Nanobody recognition of a calponin-homology domain

The target is a calponin-homology (CH) domain-containing protein from Deuterostomia, and the sequence used here may represent just one domain of it. The site is largely helical, with an adjoining loop, and combines hydrophobic side chains with several basic ones. The binder is a nanobody (VHH) of 121 residues.

Target sequence: MNVRAPDERDRVQKKTFTKWVNKHLMKVRKHINDLYEDLRDGHNLISLLEVLSGIKLPREKGRMRFHRLQNVQIALDFLKQRQVKLVNIRNDDITDGNPKLTLGLIWTIILHFQLVKEIRSMS

Starting nanobody: QVQLVETGGGSVQAGDSLTLSCAASERSVSTAPMGWYRQVPGKEREPVAALYPLIGDTNYADSVEGRFTISRDNAKNTMYLRMSSLKPEDTAVYYCAAVVMDAGGDTTDYWGQGTQVTVSS

The two are predicted to dock like this:
């Protein structure tokens, strides 16, 4: 049996990343309570990317697993278009609520959008 | 406060290899994503490579994919960029960067001072 609970660092990161996500989502009147559960359907991920980029993205309104996978894929494809190609994260990793890969995806978004914004303000 | 220090820049000829190092002063960046960026005078700083330690993934700009390799030595708290098959268009100042998040969910960007890479034809 492989029982691996998040360590203390992962727990602290989950909490702080949840705060970061909510600071952006509040701009569009959205809120998440659990980072690993509330990103699974892709809607909050899409909304986050819309807030960070200023670009509207399509999304599926259906509630089936196929629709959730498509919404997560929309978010991943958006990042790929911006030269953020992640081969170790698949849409089903996020839809299934994988803690490590969900946290890693949020870190990826933070790095890309935080540093891209900083570069443009310097020019 | 995190300090990032790049070393390893220099002048080389086309086809040569060069390895850049980015030493970090704090272990707080050991799981943080880090990246290499470069800037040619008169142009915007552009991403070159990124490393995401938590997921074990790397990402490269199309212009360097297959030629550059990003890696990290956690024991030394140092990130590397191995550049092979260098071209004159790789000439730039290279910067390492990291994003650190505090307990309140606020981010702080840290940049190194930059190291010059010059590739002659």
């Amino acid at each position: 049996m492989n029982v691996r609970a998040p360590d203390e660092r992962d727990r602290v990161q989950k909490k702080t990343f949840t705060k970061w996500v909510n600071k952006h989502l509040m701009k569009v009147r959205k809120h998440i309570n659990d980072l690993y559960e509330d990103l699974r359907d892709g809607h909050n991920l899409i909304s986050l990317l819309e807030v960070l980029s200023g670009i509207k993205l399509p999304r599926e309104k259906g509630r089936m697993r196929f629709h959730r996978l498509q919404n997560v894929q929309i978010a991943l494809d958006f990042l790929k278009q911006r030269q953020v190609k992640l081969v170790n994260i698949r849409n089903d990793d996020i839809t299934d609520g994988n803690p490590k890969l969900t946290l890693g995806l949020i870190w990826t978004i933070i790095l890309h959008f935080q540093l891209v914004k900083e570069i443009r303000s310097m020019s | 406060q995190v300090q990032l220090v790049e070393t390893g820049g220099g002048s080389v000829q086309a086809g040569d290899s060069l390895t850049l190092s980015c030493a970090a002063s704090e272990r707080s960046v050991s799981t943080a994503p880090m990246g290499w960026y470069r800037q040619v005078p008169g142009k915007e700083r552009e991403p070159v490579a990124a490393l995401y330690p938590l997921i074990g993934d790397t990402n490269y700009a199309d212009s360097v994919e297959g030629r550059f390799t990003i890696s990290r030595d956690n024991a030394k708290n140092t990130m590397y960029l191995r550049m092979s098959s260098l071209k004159p268009e790789d000439t730039a100042v290279y910067y390492c960067a990291a994003v650190v998040m505090d307990a309140g969910g606020d981010t702080t960007d840290y940049w190194g001072q930059g190291t010059q890479v010059t590739v002659s034809s």

All structures and binding effects described here are computed predictions, not measurements. Residues are numbered sequentially along each chain, without an antibody numbering scheme.

In the starting model, CDR1 lies against target R9, Q13 and W107, while CDR2 meets the target's K85–N88 loop and the helix bearing K100 and L111. CDR3 extends from target T16, W20 and K23 across to Q114 and L115, and the framework adds contacts with target K85 and L115. Each variant is made from, and compared with, the best design so far, called the parent.

1. The edit T31D changes a CDR1 threonine that rests against target R9 and hydrogen-bonds to Q13. Predicted affinity rises, and the variant becomes the parent. D31 forms a salt bridge with target R9 and touches W107, while the backbone of binder V99 gains a hydrogen bond to that tryptophan. Pairing a carboxylate with a nearby arginine is the likely source of the benefit.

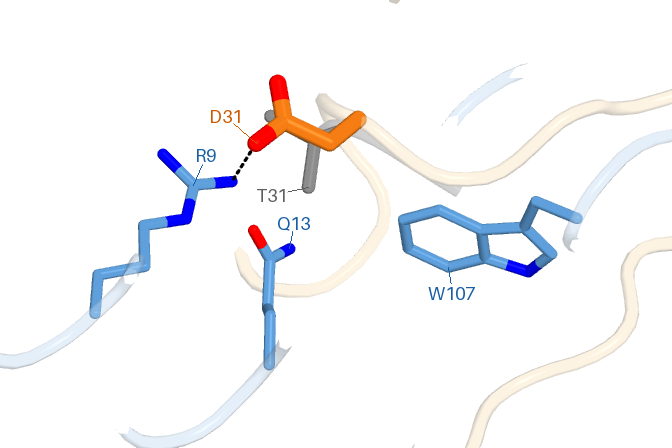
T31D is shown with target R9, Q13 and W107, with the old side chain in gray, the new one in orange and target residues in blue. In every panel, a dashed line is a polar contact in that particular model; the text follows the consensus of the predictions, so the two can differ.

2. In CDR2, N59T replaces an asparagine lying against target V84 and K85. The edit is predicted to be deleterious and is dropped. T59 still touches K85 but loses V84, and several contacts shift elsewhere. A shorter, β-branched side chain probably follows this target loop less closely.

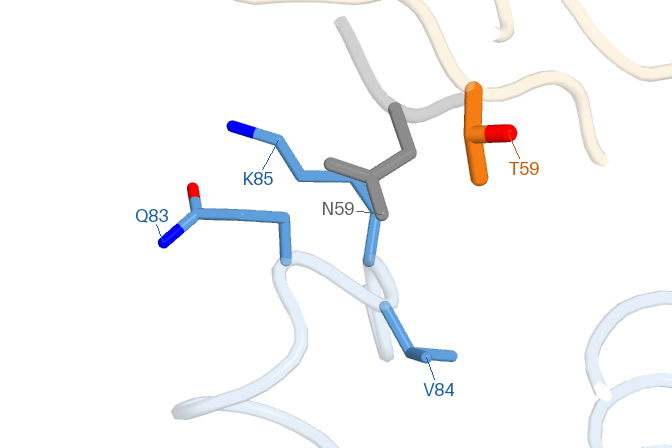
N59T is shown beside target Q83, V84 and K85.

3. Y52G/P53W/T107S alters CDR2 and CDR3 together. In the parent, Y52 contacts target L86, T108 and L111, P53 has no consistent partner, and T107 touches and hydrogen-bonds to target Q114. The variant outperforms the parent in silico, and all three edits are carried forward. W53 settles among target R9, D10, Q13, L103 and W107, hydrogen-bonding to D10 and, through its backbone, to R9. G52 only grazes target W107, and S107 keeps the bond to Q114. The broad indole surface plausibly outweighs the lost tyrosine contacts, with glycine perhaps making room, but the contributions of the edits cannot be separated.

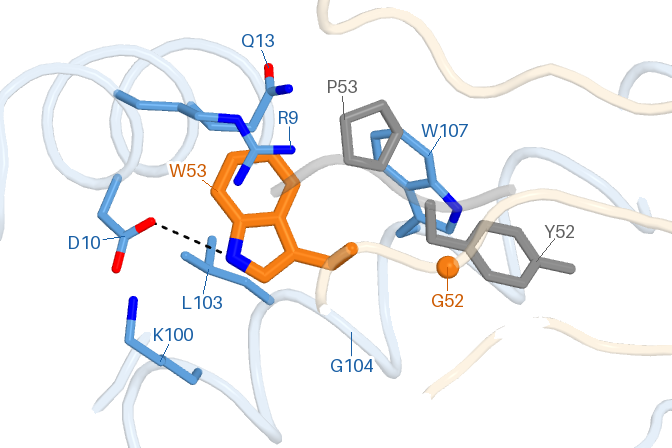
P53W and Y52G are shown near target R9, D10, Q13, L103 and W107, with the old binder laid onto the new pose.

4. L51S changes a CDR2 leucine whose backbone hydrogen-bonds to target W107. The variant is a poorer predicted binder, so leucine stays. The backbone bond survives, and the contacts do not explain the decline. The leucine side chain may instead support the shape of CDR2 from within the nanobody.

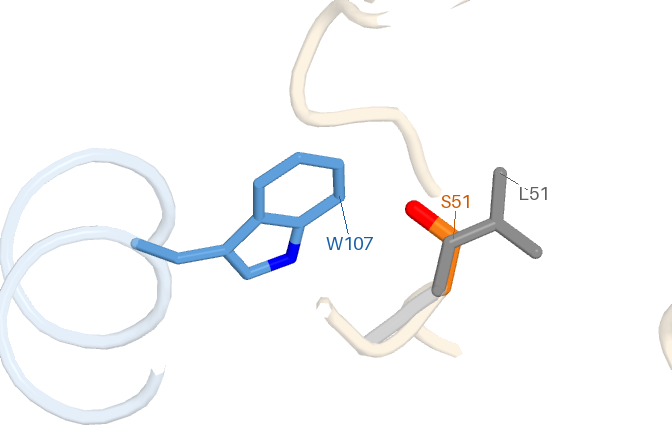
L51S is shown next to target W107.

5. D57N removes the charge from a CDR2 aspartate that hydrogen-bonds to target N88. The edit is predicted to be neutral, and the parent is retained. N57 bonds instead to the backbone of target V87, while the backbone of binder G56 picks up N88. One polar arrangement appears to substitute for another, suggesting that the charge is dispensable here.

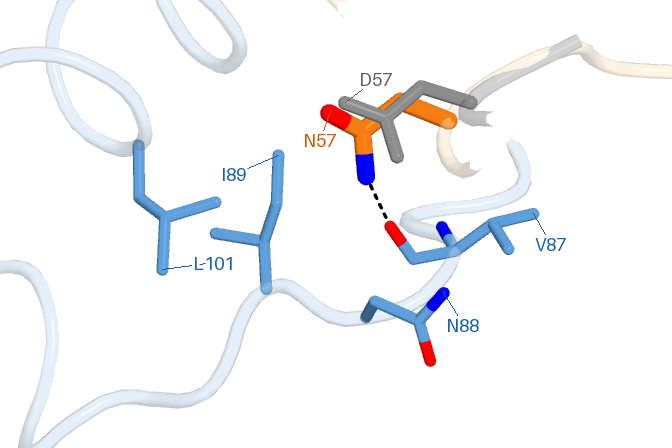
D57N is shown with target V87, N88, I89 and L101.

6. N59W places a tryptophan where the CDR2 asparagine touches target K85. Predicted affinity falls sharply, and the edit is discarded. W59 keeps K85 and reaches target H112, but framework residues E44 and R45 lose their contacts with target S123 and I119. The bulky ring may disturb how the nanobody sits. Together with N59T, this suggests a space suited to asparagine's size and polarity.

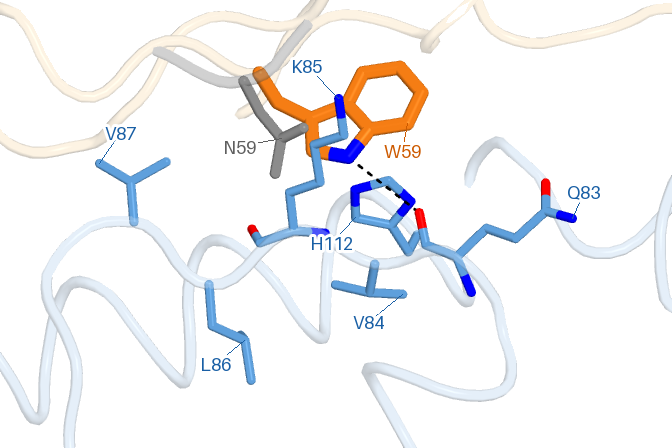
N59W is shown with the target's Q83–V87 segment and H112.

7. D31T/G52F/W53P restores two starting residues and puts phenylalanine at position 52. In the parent, D31 pairs with target R9, G52 lies at the edge of W107, and W53 spans R9, D10, Q13, L103 and W107. The variant underperforms severely in silico and is set aside. No reliable bound arrangement emerges, so its contacts are unknown. Removing both the carboxylate and the indole while adding bulk at position 52 is a plausible combined cause.

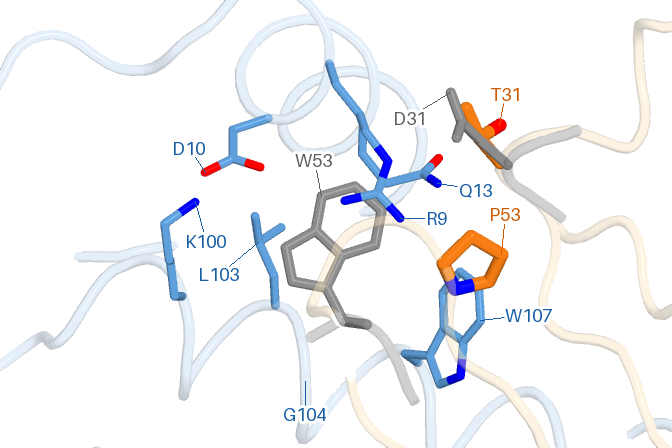
W53P and D31T are shown near target R9, D10, Q13 and W107, with the variant laid onto the parent's pose.

8. G52S adds a small side chain to the CDR2 glycine that grazes target W107. This is expected to hurt binding greatly, and glycine is kept. S52 makes equally little contact, while neighboring W53 no longer rests against target D10. The loop may need glycine's small size or backbone freedom to position that tryptophan.

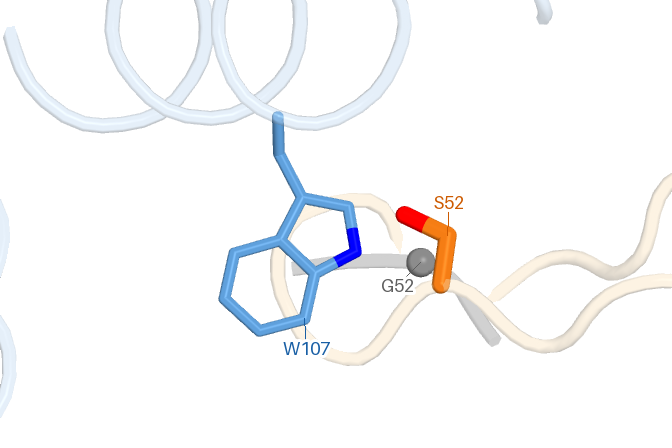
G52S is shown beside target W107.

9. In CDR3, M101E replaces a methionine nestled among target T16, F17, W20 and I110. The result is a far poorer predicted binder, which is not pursued. The variant cannot be placed on the target with confidence. The likely difficulty is that a carboxylate would have to shed water to enter a largely nonpolar pocket, with no opposite charge inside to compensate.

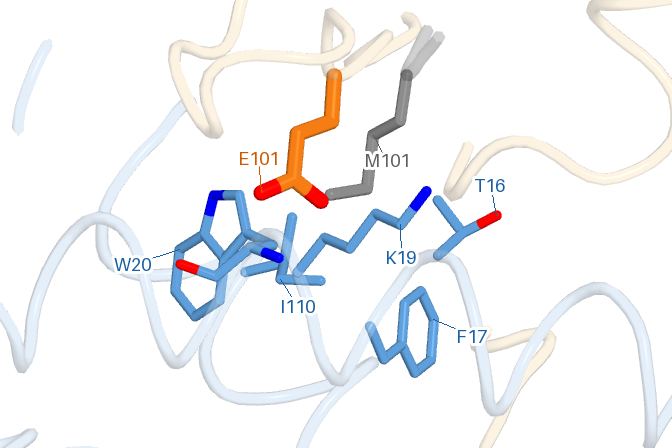
M101E is shown among target T16, F17, W20 and I110, with the variant laid onto the parent's pose.

10. D109Y changes a CDR3 aspartate that hydrogen-bonds to target Q114, touches Q114 and L115, and sits near the like-charged E118. The edit is predicted to be strongly deleterious, so aspartate remains. Y109 contacts and hydrogen-bonds to E118 but gives up Q114 and L115. Those original interactions seem to matter more than relief of the charge repulsion.

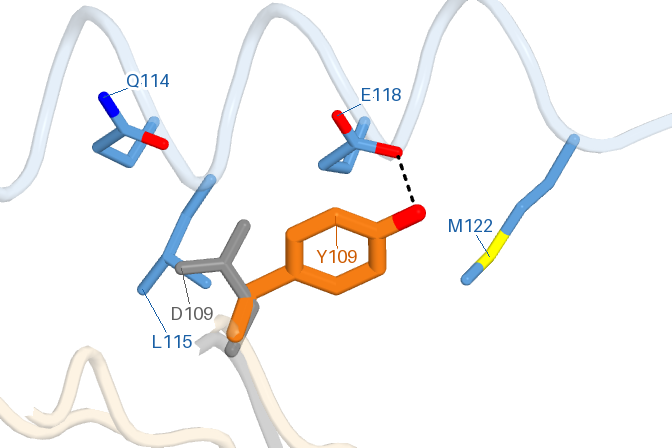
D109Y is shown with target Q114, L115, E118 and M122.

11. L51G removes the side chain of the CDR2 leucine whose backbone bonds to target W107. Predicted affinity falls steeply, and the parent stands. G51 has no persistent target contact, binder W53 loses its packing against target D10 and L103, and binder L54 parts from target K100. The progression from leucine through serine to glycine fits the idea that this side chain braces CDR2.

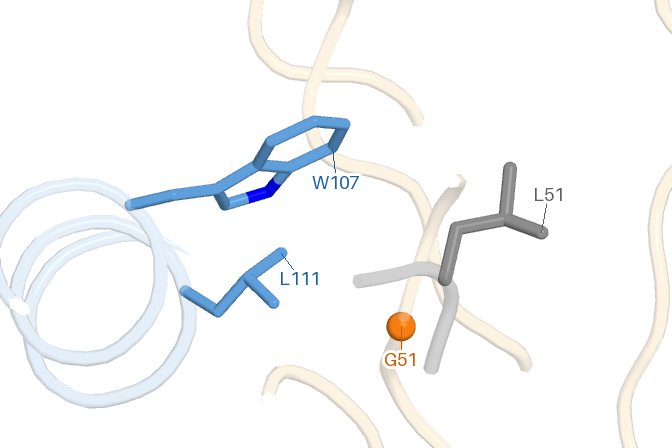
L51G is shown near target W107 and L111.

12. M34S/D102A/G105L alters three residues with only marginal contacts: M34 in CDR1 is near target W107 and L111, D102 in CDR3 is near T16, and G105 is near T16, K19, W20 and K23. The combination underperforms by a wide margin in silico, and none of it is kept. The new side chains make little or no contact. Binder A103 loses its backbone bond to target K19, and binder D106 its salt bridge with K23, although S107 gains a bond to that lysine. CDR3 may have rearranged, but no single edit can be blamed.

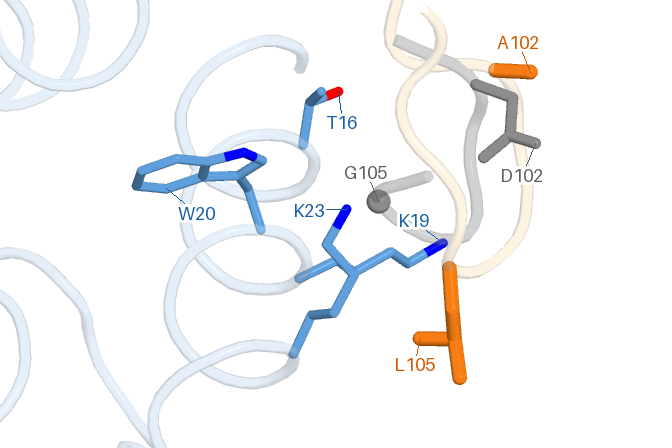
G105L and D102A are shown with target T16, K19, W20 and K23.

13. G105E changes that CDR3 glycine alone, at the fringe of target T16, K19, W20 and K23. The edit is expected to hurt binding and is not retained. E105 merely brushes the two lysines without forming a salt bridge, and binder Y60 loses a backbone bond to target K85. Proximity to opposite charges apparently does not repay the loss of glycine.

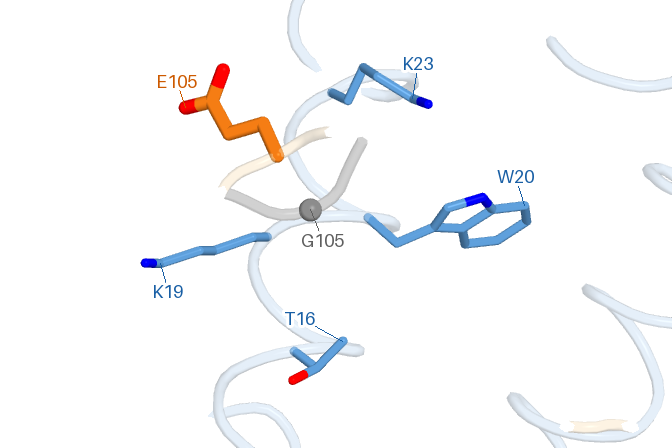
G105E is shown beside target T16, K19, W20 and K23.

14. G105A adds a methyl group to the same glycine, which skims the target helix bearing K19. This variant is a much poorer predicted binder, and G105 stays. A105 touches target K19 and no contacts are lost elsewhere, so the contacts offer no explanation. Since alanine fares worse than glutamate, size alone is an unlikely cause. The loop may require a backbone conformation favorable to glycine, with glutamate's charge partly offsetting the penalty.

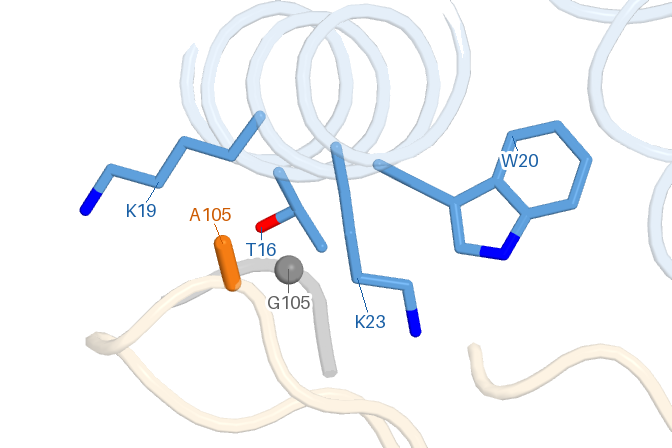
G105A is shown facing target T16, K19, W20 and K23.

15. G56T replaces a CDR2 glycine in faint contact with target V87. Predicted affinity is essentially unchanged, and the parent is kept. T56 reaches target M1, but a contact with a probably mobile chain end may be worth little.

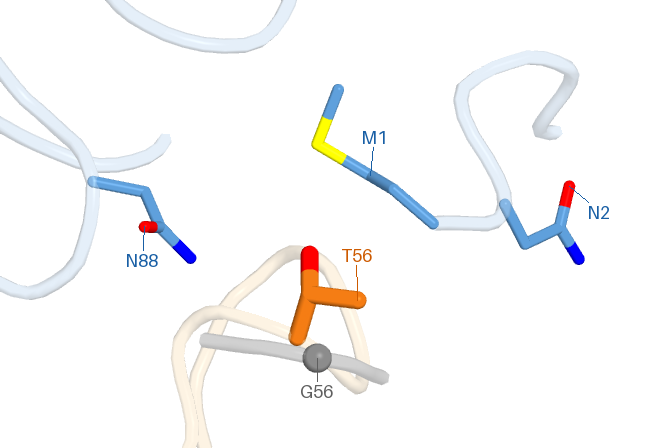
G56T is shown with target M1, N2 and N88.

16. A32V enlarges a CDR1 alanine that lightly touches target W107. The edit is predicted to be beneficial and is carried forward. V32 still only grazes W107, and binder Y37 and E44 lose contacts with target I119 and S123, so the contacts do not account for the gain. Valine might improve local packing or stiffen CDR1.

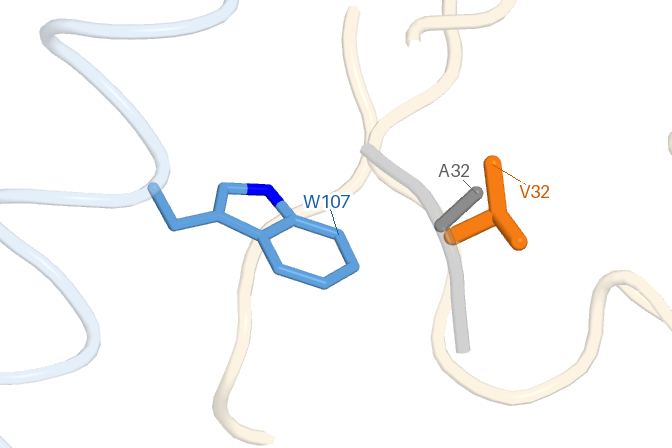
A32V is shown next to target W107.

The best design overall carries T31D/A32V/Y52G/P53W/T107S. It is a far better predicted binder than the starting nanobody, and its interface is modeled with confidence.

Final nanobody: QVQLVETGGGSVQAGDSLTLSCAASERSVSDVPMGWYRQVPGKEREPVAALGWLIGDTNYADSVEGRFTISRDNAKNTMYLRMSSLKPEDTAVYYCAAVVMDAGGDSTDYWGQGTQVTVSS

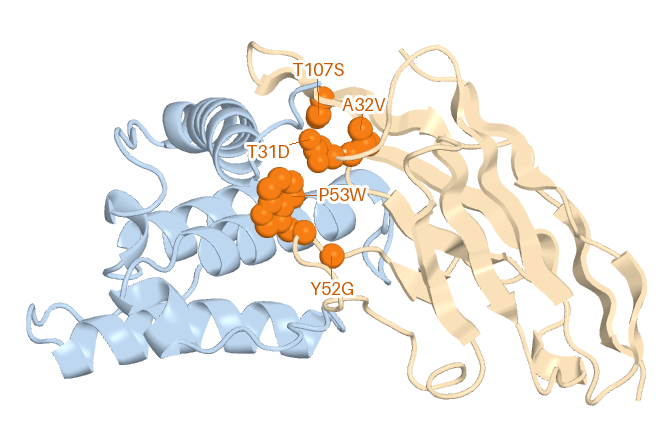
The whole final complex is shown with the target in pale blue, the binder in pale orange and the side chains that differ from the start as orange spheres.

The predictions favor a binder with large hydrophobic side chains in two places: W53 against target R9, Q13, L103 and W107, and M101 among target T16, F17, W20 and I110. Binder P33, V99 and W111, none of them varied, extend the modeled packing from target W107 to L115. Around these, the models favor aspartate at binder position 31 for target R9, asparagine at 59 for the K85 loop, and aspartate at 109 for Q114. Binder D62 and D106 supply further salt bridges to target K85 and K23.

Residues with little side-chain contact also matter. The predictions prefer V32, L51, G52 alongside W53, and G105, probably because they shape the binder's loops, whereas position 56 tolerates threonine and position 57 asparagine. They argue against an acidic residue at 101, trimming the leucine at 51, adding side chains at 52 or 105, and exchanging the compact polar residues at 59 and 109 for bulky aromatics.